# Mutations in a minibinder against a bacterial SET domain protein

A tryptophan on a loop was the most distinctive residue at the binding site of the target, a SET domain-containing protein from Alphaproteobacteria. Its broad ring offered a nonpolar surface to an 81-residue minibinder. All structures and effects reported here came from computational prediction, and none was measured.

Target sequence: MTAHEVGNQVENVMGWTIDVEFKPSGTHGIGAFARQNISAGSKVWVFDKGMKVGERRELLALSREELRFALHGGYLHHPSGKFVWYDDGMQYVNHAGGSGANIGIREWTPLEQDNCTALRDIAAGEELLEDYQFWSVLSLADDHWLRKIYMDHCPEHYDFLIEIETRRAAA

Starting binder: MTEEQKGDATYDFRLVDIAKQMVEYVLKNPGASEEVIKDLIRPIEFLIKQVEKLAKSDDKEVKKEAKKKLKEIKKELKKLK

Folding the sequences together gives this model.
């Protein structure tokens, strides 16, 4: 078996600090799954200088396809005001609200120290789930420039984020 | 209160601690732009609303912790304004 035949593993693992696998989720699209047991408090993903970073001007300069890719999987690092996106598989981590999340919470400061940790022990084979709510574009002011970018260029994902927020707020 | 609801409360309380770290960093960074500081206000106001709901909880321990966290996060919001 060659490295190419095991190419379903994430090559160049960029921000991952654990062994992960990407495959169909039982609940939504492609998911990220732990390939090892992970102790609560362990880092699972860290900011890496190879990741893409941009402010408003850089985002608007992207091709439509790359902008949509960034908006689907990336996030605004609030303390730095910079939008961060990546192609290491973190963009496949699905959402679960509050206690359903087993990894989080980002936005450690400065950006170079940003990371995501295990919120509890995670068994090998378990899907990794993050609560998007606080970190989503919907946490920003209604007239924020990033909301307009989402509405203009990736409205289907913007609508998805609204649906997530509505479900938790109703509960 | 369900176990899911208690877990959600714990998660929101952890968010308060992270928000405090963010505010401390931004205000101590002499290069922080007015836009970056302004962008923290709405998320913190949102978190305050979430914690206010928890401060009205029937669960005695959740209510106590929420009141403590609410005081802390409101103090942080004042620093931004």
């Amino acid at each position: 078996m060659t490295a190419h035949e095991v190419g379903n593993q994430v090559e160049n693992v960029m921000g991952w600090t654990i062994d992960v696998e990407f495959k169909p989720s039982g609940t939504h699209g492609i998911g990220a799954f732990a390939r090892q047991n992970i102790s609560a408090g362990s880092k699972v993903w860290v900011f890496d200088k190879g990741m893409k970073v941009g402010e408003r001007r850089e985002l608007l300069a992207l091709s439509r396809e790359e902008l949509r890719f960034a908006l689907h999987g990336g996030y605004l690092h609030h303390p730095s005001g910079k939008f961060v996106w990546y192609d290491d598989g973190m963009q496949y981590v699905n959402h679960a609200g509050g206690s359903g999340a087993n990894i989080g919470i980002r936005e450690w400061t400065p950006l170079e120290q940003d990371n995501c940790t295990a919120l509890r022990d995670i068994a090998a084979g378990e899907e990794l789930l993050e609560d998007y709510q606080f970190w989503s574009v919907l946490s920003l002011a209604d007239d924020h420039w990033l909301r307009k970018i989402y509405m203009d260029h990736c409205p289907e994902h913007y609508d998805f984020l609204i649906e997530i927020e509505t479900r938790r707020a109703a509960a | 209160m369900t176990e899911e609801q208690k877990g959600d409360a714990t998660y929101d309380f952890r968010l308060v601690d992270i928000a405090k770290q963010m505010v401390e960093y931004v205000l101590k960074n002499p290069g922080a732009s007015e836009e970056v500081i302004k962008d923290l206000i709405r998320p913190i106001e949102f978190l305050i609303k979430q914690v206010e709901k928890l401060a009205k909880s029937d669960d005695k321990e959740v209510k106590k912790e929420a009141k403590k966290k609410l005081k802390e996060i409101k103090k942080e919001l004042k620093k931004l304004k």

The binder began with two helices against the target. On the first, Ile18 met that tryptophan, target Trp108, while Tyr11, Leu15, Met22 and Tyr25 continued a largely nonpolar stripe. The second helix reached target His78, Pro79 and residues from Gln133 to Trp145. Each candidate was made from the running best, initially the starting binder, and compared with it.

## Y11M + K53Y

Predicted affinity following Y11M + K53Y turned out far lower. Binder Tyr11 had rested against target Gly98, Ile105, Leu119 and Asp131, whereas binder Lys53 had no consistent partner. The candidate could not be placed reliably. Losing the ring was the likelier cause, although the mutations were not separated.

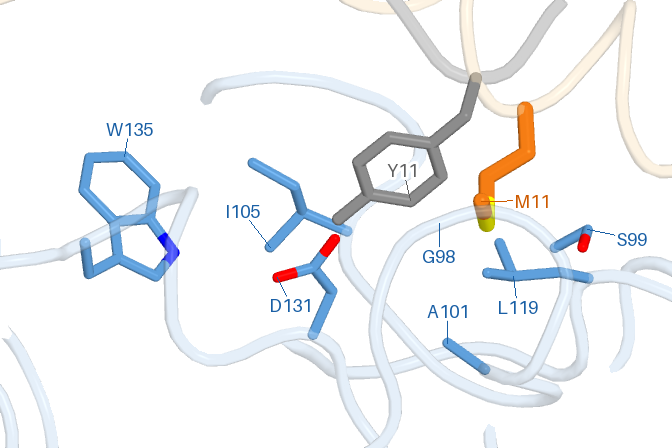
Y11M near target Gly98, Ile105, Leu119 and Asp131, with the old side chain gray, the new one orange and target residues blue. Throughout, dashed lines are the polar contacts of just the one model drawn; the text goes by what most predictions agree on, which may be fewer bonds.

## V36F + D39L

Introducing V36F + D39L greatly decreased the computed affinity. On the binder's second helix, Val36 had touched target Pro79, and Asp39 had hydrogen-bonded to target His144. No dependable arrangement emerged. Phenylalanine may have crowded the proline, and leucine's side chain could not supply the hydrogen bond.

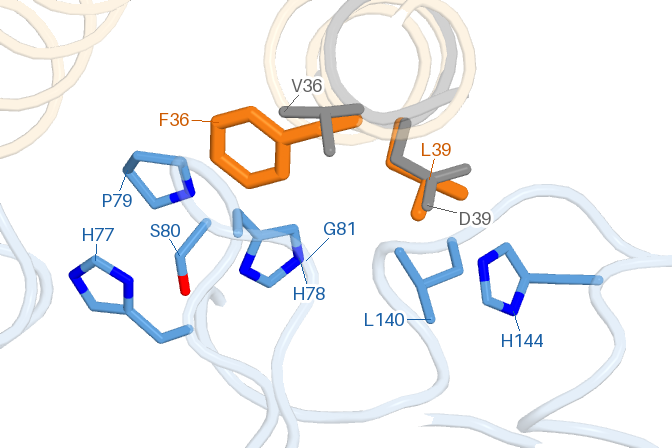
V36F + D39L, overlaid on the earlier pose, near target His78, Pro79 and His144.

## L15V + P43N

The L15V + P43N candidate was predicted to bind much less strongly. Binder Leu15 had nestled among target Ile105, Phe134 and Trp135, and binder Pro43 had lain against target Ser139. Placement became uncertain, perhaps because the shorter valine underfilled the hydrophobic patch, although the asparagine could also have contributed.

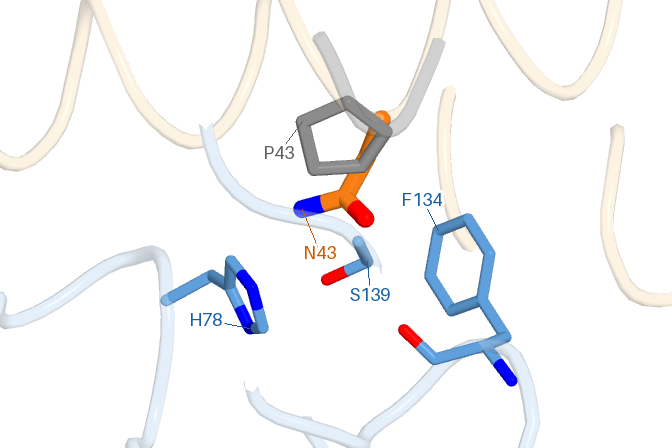
P43N, overlaid on the earlier pose, near target His78, Phe134 and Ser139.

## I18V

I18V was expected to improve binding and was carried into the running best. Binder Ile18 had contacted target Ile105 and Trp108, and valine, one carbon smaller, kept only the tryptophan contact. The smaller residue may have let the first helix settle more comfortably, but the contacts alone did not explain the gain.

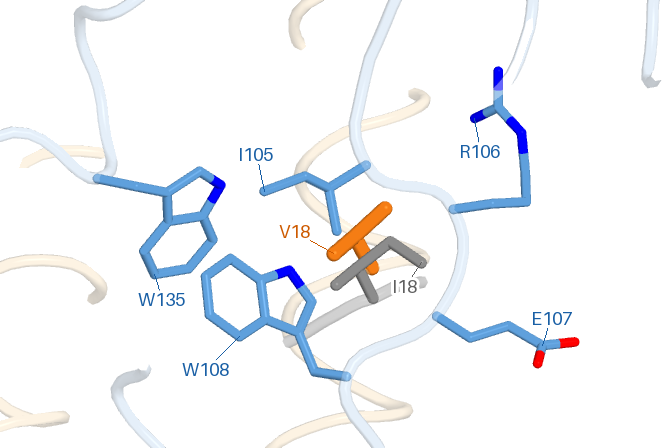
I18V near target Ile105, Trp108 and Trp135.

## Y11L + D39Q

With Y11L + D39Q, modelled binding deteriorated sharply relative to the running best. Binder Tyr11 had covered target Gly98, Leu119 and Asp131, and binder Asp39 had bonded to target His144. No convincing complex remained. Either replacing a flat ring with a branched chain or lengthening and neutralizing the acid could have been responsible.

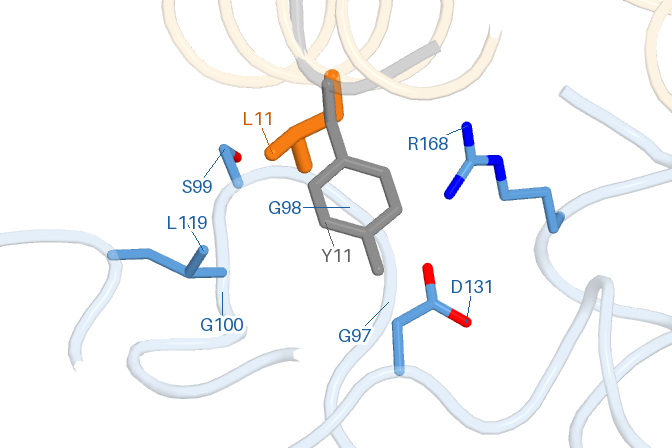
Y11L, overlaid on the earlier pose, near target Gly98, Leu119 and Asp131.

## D39L + F46Q

The prediction indicated that D39L + F46Q severely weakened the interface. The binder's second helix lost both the carboxylate that bonded to target His144 and the ring that leaned on target Gln133. The new contacts were unresolved, and neither loss could be singled out.

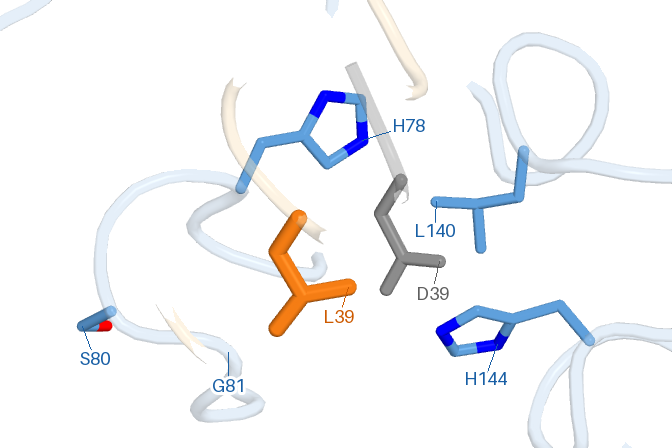
D39L near target His78, Leu140 and His144.

## R14F

Computed affinity following R14F turned out lower. On the binder's first helix, Arg14 had only grazed target Leu119, whereas phenylalanine settled against target Ile105. The added hydrophobic contact did not account for the decline, although this peripheral position may have suited a flexible, charged residue better.

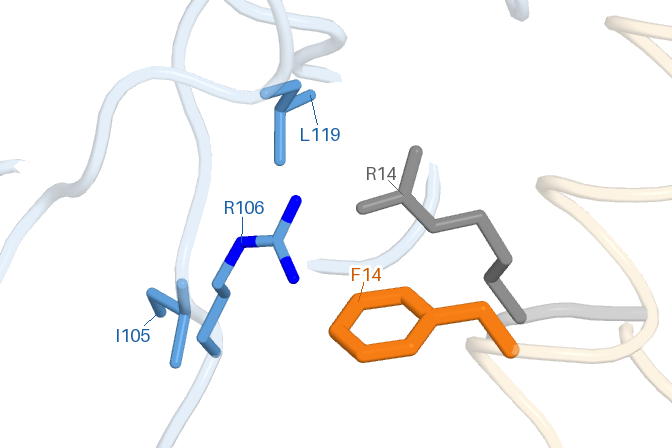
R14F near target Ile105, Arg106 and Leu119.

## Y11F

Introducing Y11F sharply decreased the predicted affinity. Binder Tyr11 had lain against target Gly98, Leu119 and Asp131, and removing only its hydroxyl left the binder without a reliable position. This suggested that an aromatic ring alone was insufficient. The hydroxyl may have suited the polar surroundings of target Asp131, but no hydrogen bond was identified to explain so large an effect.

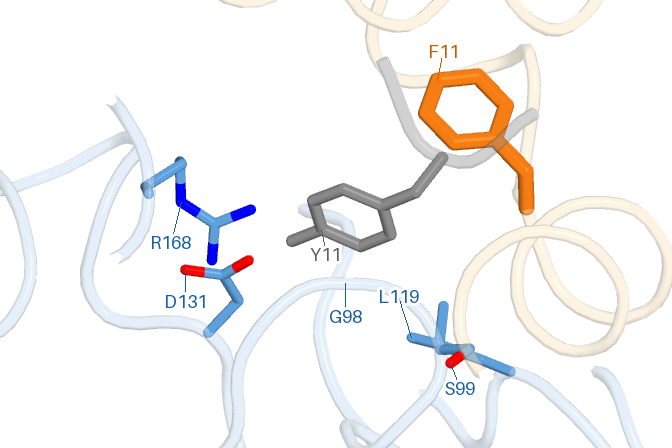
Y11F near target Gly98, Leu119 and Asp131.

## D8M + M22K

The D8M + M22K candidate was modelled as binding far less strongly. Binder Asp8 had hydrogen-bonded to the backbone and side chain of target Ser99, and binder Met22 had sat among target Pro79, Trp108 and Trp135. The pair removed a hydrogen bond acceptor and brought charge to a nonpolar patch, either of which might explain why no clear binding mode survived.

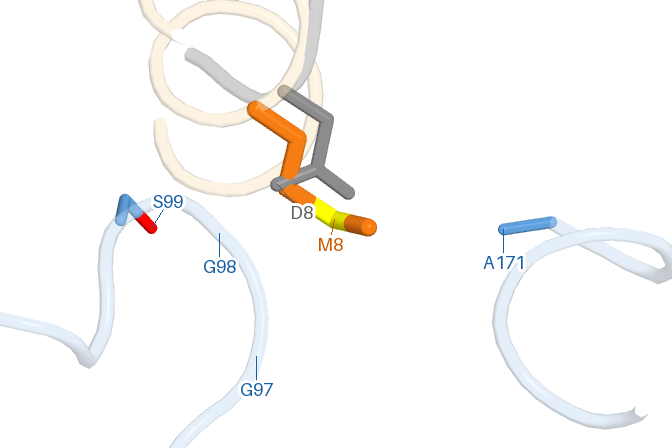
D8M near target Gly97, Gly98 and Ser99.

## R14F + D39T

R14F + D39T was expected to weaken binding greatly. It replaced the binder arginine beside target Leu119 and the aspartate bonded to target His144, and the complex became poorly defined. Because R14F alone had done less harm, the threonine probably added to the damage, perhaps by failing to reach the histidine.

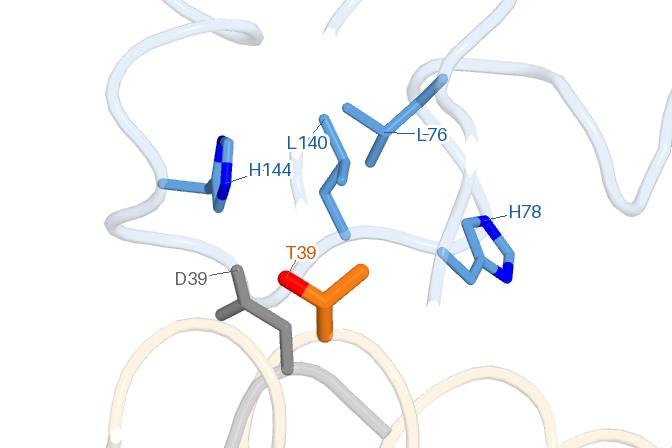
D39T near target His78, Leu140 and His144.

## Y11K + P43S

For Y11K + P43S, predicted binding fell far below that of the running best. No trustworthy contacts replaced those of binder Tyr11 around target Leu119 or binder Pro43 at target Ser139. Lysine's narrow, charged chain was plausibly a poor substitute for tyrosine, while the serine's share remained unknown.

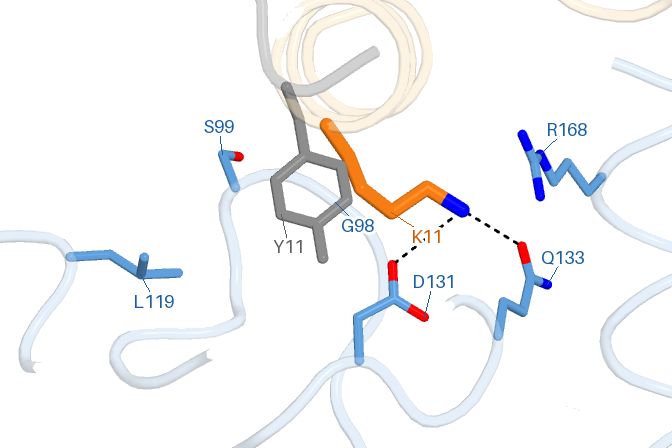
Y11K near target Gly98, Leu119 and Asp131.

## M22G

Modelling indicated that M22G greatly weakened the interface. Glycine removed the binder side chain that had filled the space between target Pro79, Trp108 and Trp135, and the binder no longer docked convincingly. Lost hydrophobic packing was a likely cause, though glycine could also have loosened the first helix.

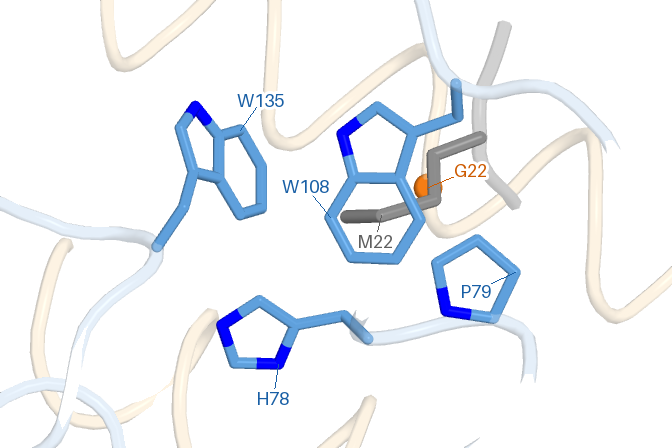
M22G near target Pro79, Trp108 and Trp135.

## D8H + K53D

Predicted affinity following D8H + K53D turned out much lower. Binder Asp8 had held target Ser99, while binder Lys53 had merely brushed target Ala169. The candidate's position was uncertain. Histidine may have been unable to reproduce the compact carboxylate's hydrogen bonds, but its effect was not isolated.

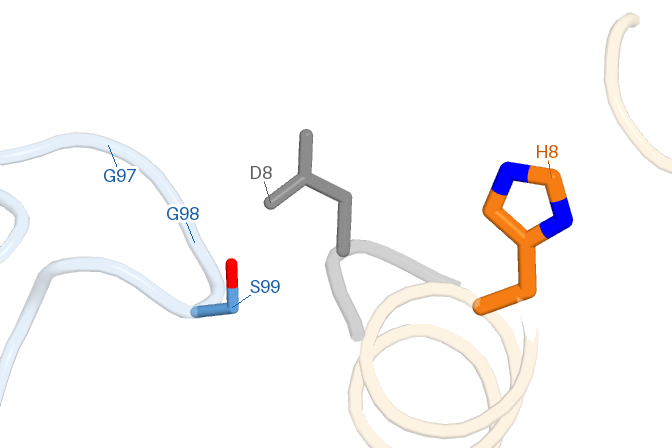
D8H, overlaid on the earlier pose, near target Gly97, Gly98 and Ser99.

## Y25H + V36S

Introducing Y25H + V36S greatly decreased the modelled affinity. Binder Tyr25 had spanned target Pro79, Thr109 and Pro110, whereas histidine met target Trp108. Serine at binder position 36 exchanged packing against target Pro79 for a hydrogen bond to its backbone.

Elsewhere, binder Met22 lost contact with target Pro79, and binder Leu40 with target His78. Binder Arg42 gained a bond to the backbone of target Leu140 but approached the like charge of target Arg147. The new hydrogen bonds apparently did not compensate for the thinner packing around the proline.

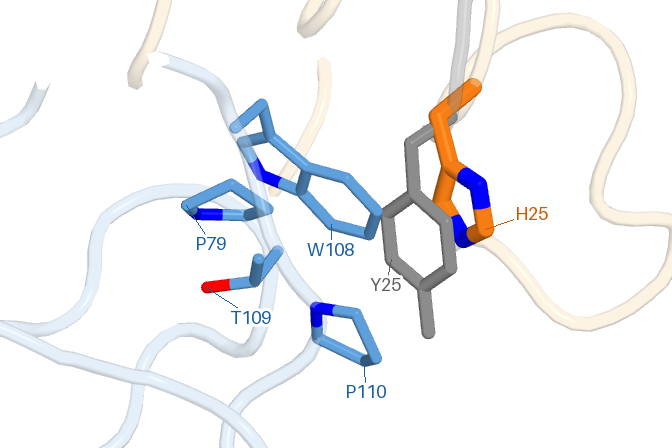
Y25H near target Pro79, Trp108, Thr109 and Pro110.

## R42H + F46K

The R42H + F46K candidate was predicted to bind more strongly, and both mutations joined I18V in the running best. At binder position 42, histidine gave up arginine's salt bridge to target Asp142, stayed against target Leu140 and Ala141, and hydrogen-bonded to the backbone of target Ser139 and Leu140. At position 46, phenylalanine's contact with target Gln133 gave way to a lysine that bonded to the backbone of target Leu138 and formed a salt bridge with target Glu165.

Binder Glu35 also gained a hydrogen bond to target Trp145, while binder Val18 left target Trp108. The accessible backbone and nearby acid seemed to suit the new donors, though neither mutation could be credited alone.

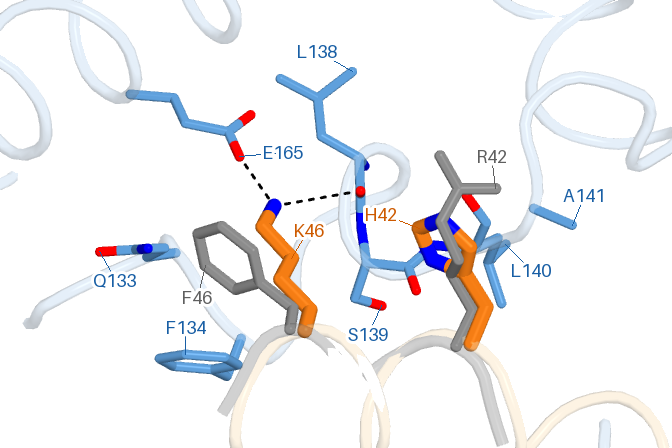
R42H + F46K near target Leu138, Ser139, Leu140 and Glu165.

## Q21S

Q21S was expected to leave binding about as it was, and it was not retained. On the binder's first helix, Gln21 had lain against target Trp108 and shared a backbone hydrogen bond with it. Serine scarcely reached the tryptophan, suggesting that those contacts had contributed little.

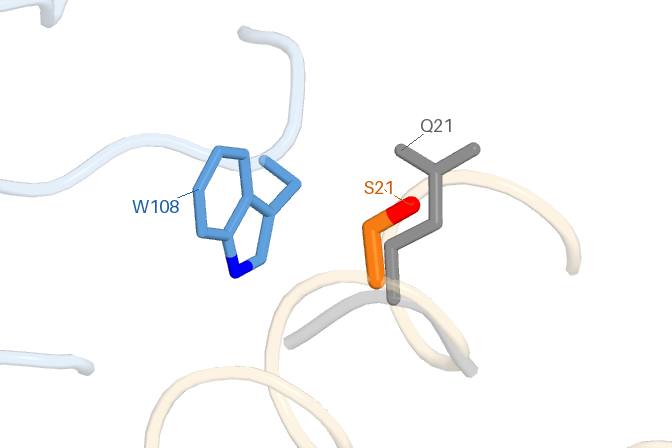
Q21S near target Trp108.

## E4K + P43K

With E4K + P43K, computed binding improved relative to the running best, and both mutations were kept. Binder Glu4 had only skimmed target Ser99, whereas lysine hydrogen-bonded to the backbone of target Gly97. Binder Pro43 had touched only target Ser139. Its replacement extended along target His78, Phe134 and Ser139, bonding to the phenylalanine's backbone and to the serine.

Binder Arg14 and Gln21 gained bonds to the backbone of target Leu119 and Trp108, respectively, and Gln21 also met target Glu107. Binder Val18, Val26 and Glu35 lost their respective contacts with target Trp135, Pro79 and Trp145. Lysine's reach plausibly helped, as might removing a proline from a helix, but the mutations were not tested separately.

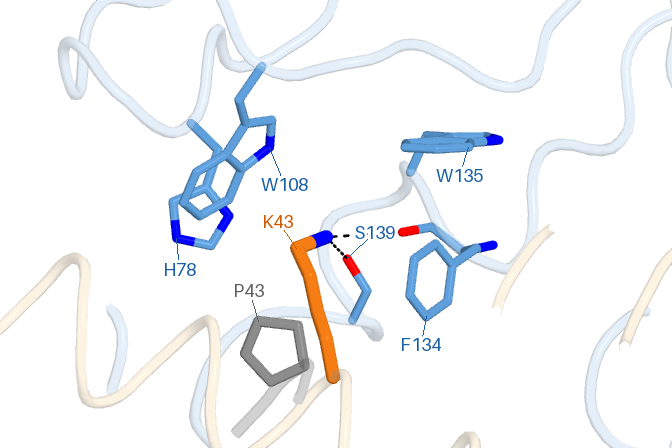
P43K near target His78, Phe134 and Ser139.

## The combined mutations and the target's preferences

The best design overall carried E4K + I18V + R42H + P43K + F46K. It was predicted to bind far better than the starting binder, and its interface was modelled with confidence.

Final binder: MTEKQKGDATYDFRLVDVAKQMVEYVLKNPGASEEVIKDLIHKIEKLIKQVEKLAKSDDKEVKKEAKKKLKEIKKELKKLK

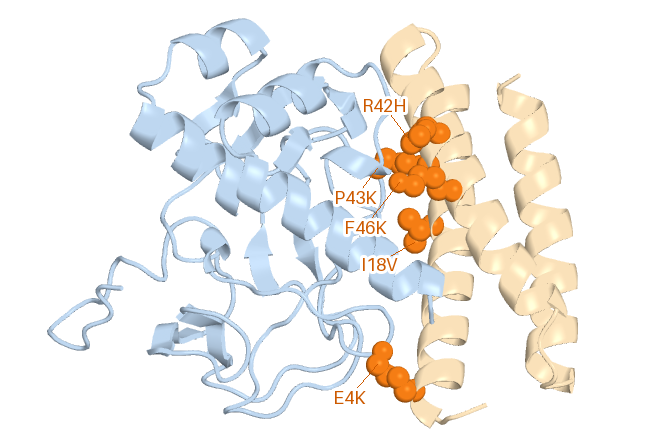
The final complex, with the target pale blue, the binder pale orange and side chains that differ from the start as orange spheres.

On the binder's first helix, the predictions favored tyrosine with its hydroxyl at position 11, a compact valine at 18, and methionine at 22 against target Trp108 and Trp135. Arginine was preferred to phenylalanine at 14, while position 21 tolerated serine. Paired mutations gave less direct support for keeping binder Asp8 and Asp39 as hydrogen bond acceptors, and Leu15, Tyr25 and Val36 for packing.

On the second helix, the predictions favored histidine at 42 and lysines at 43 and 46, donors that reached the target backbone at Phe134 and from Leu138 to Leu140, as well as target Glu165. Lysine at binder position 4 played a similar part at target Gly97. The predictions disfavored replacing binder Tyr11, stripping packing from around target Pro79 and Trp135, and combinations that removed binder Asp8 or Asp39.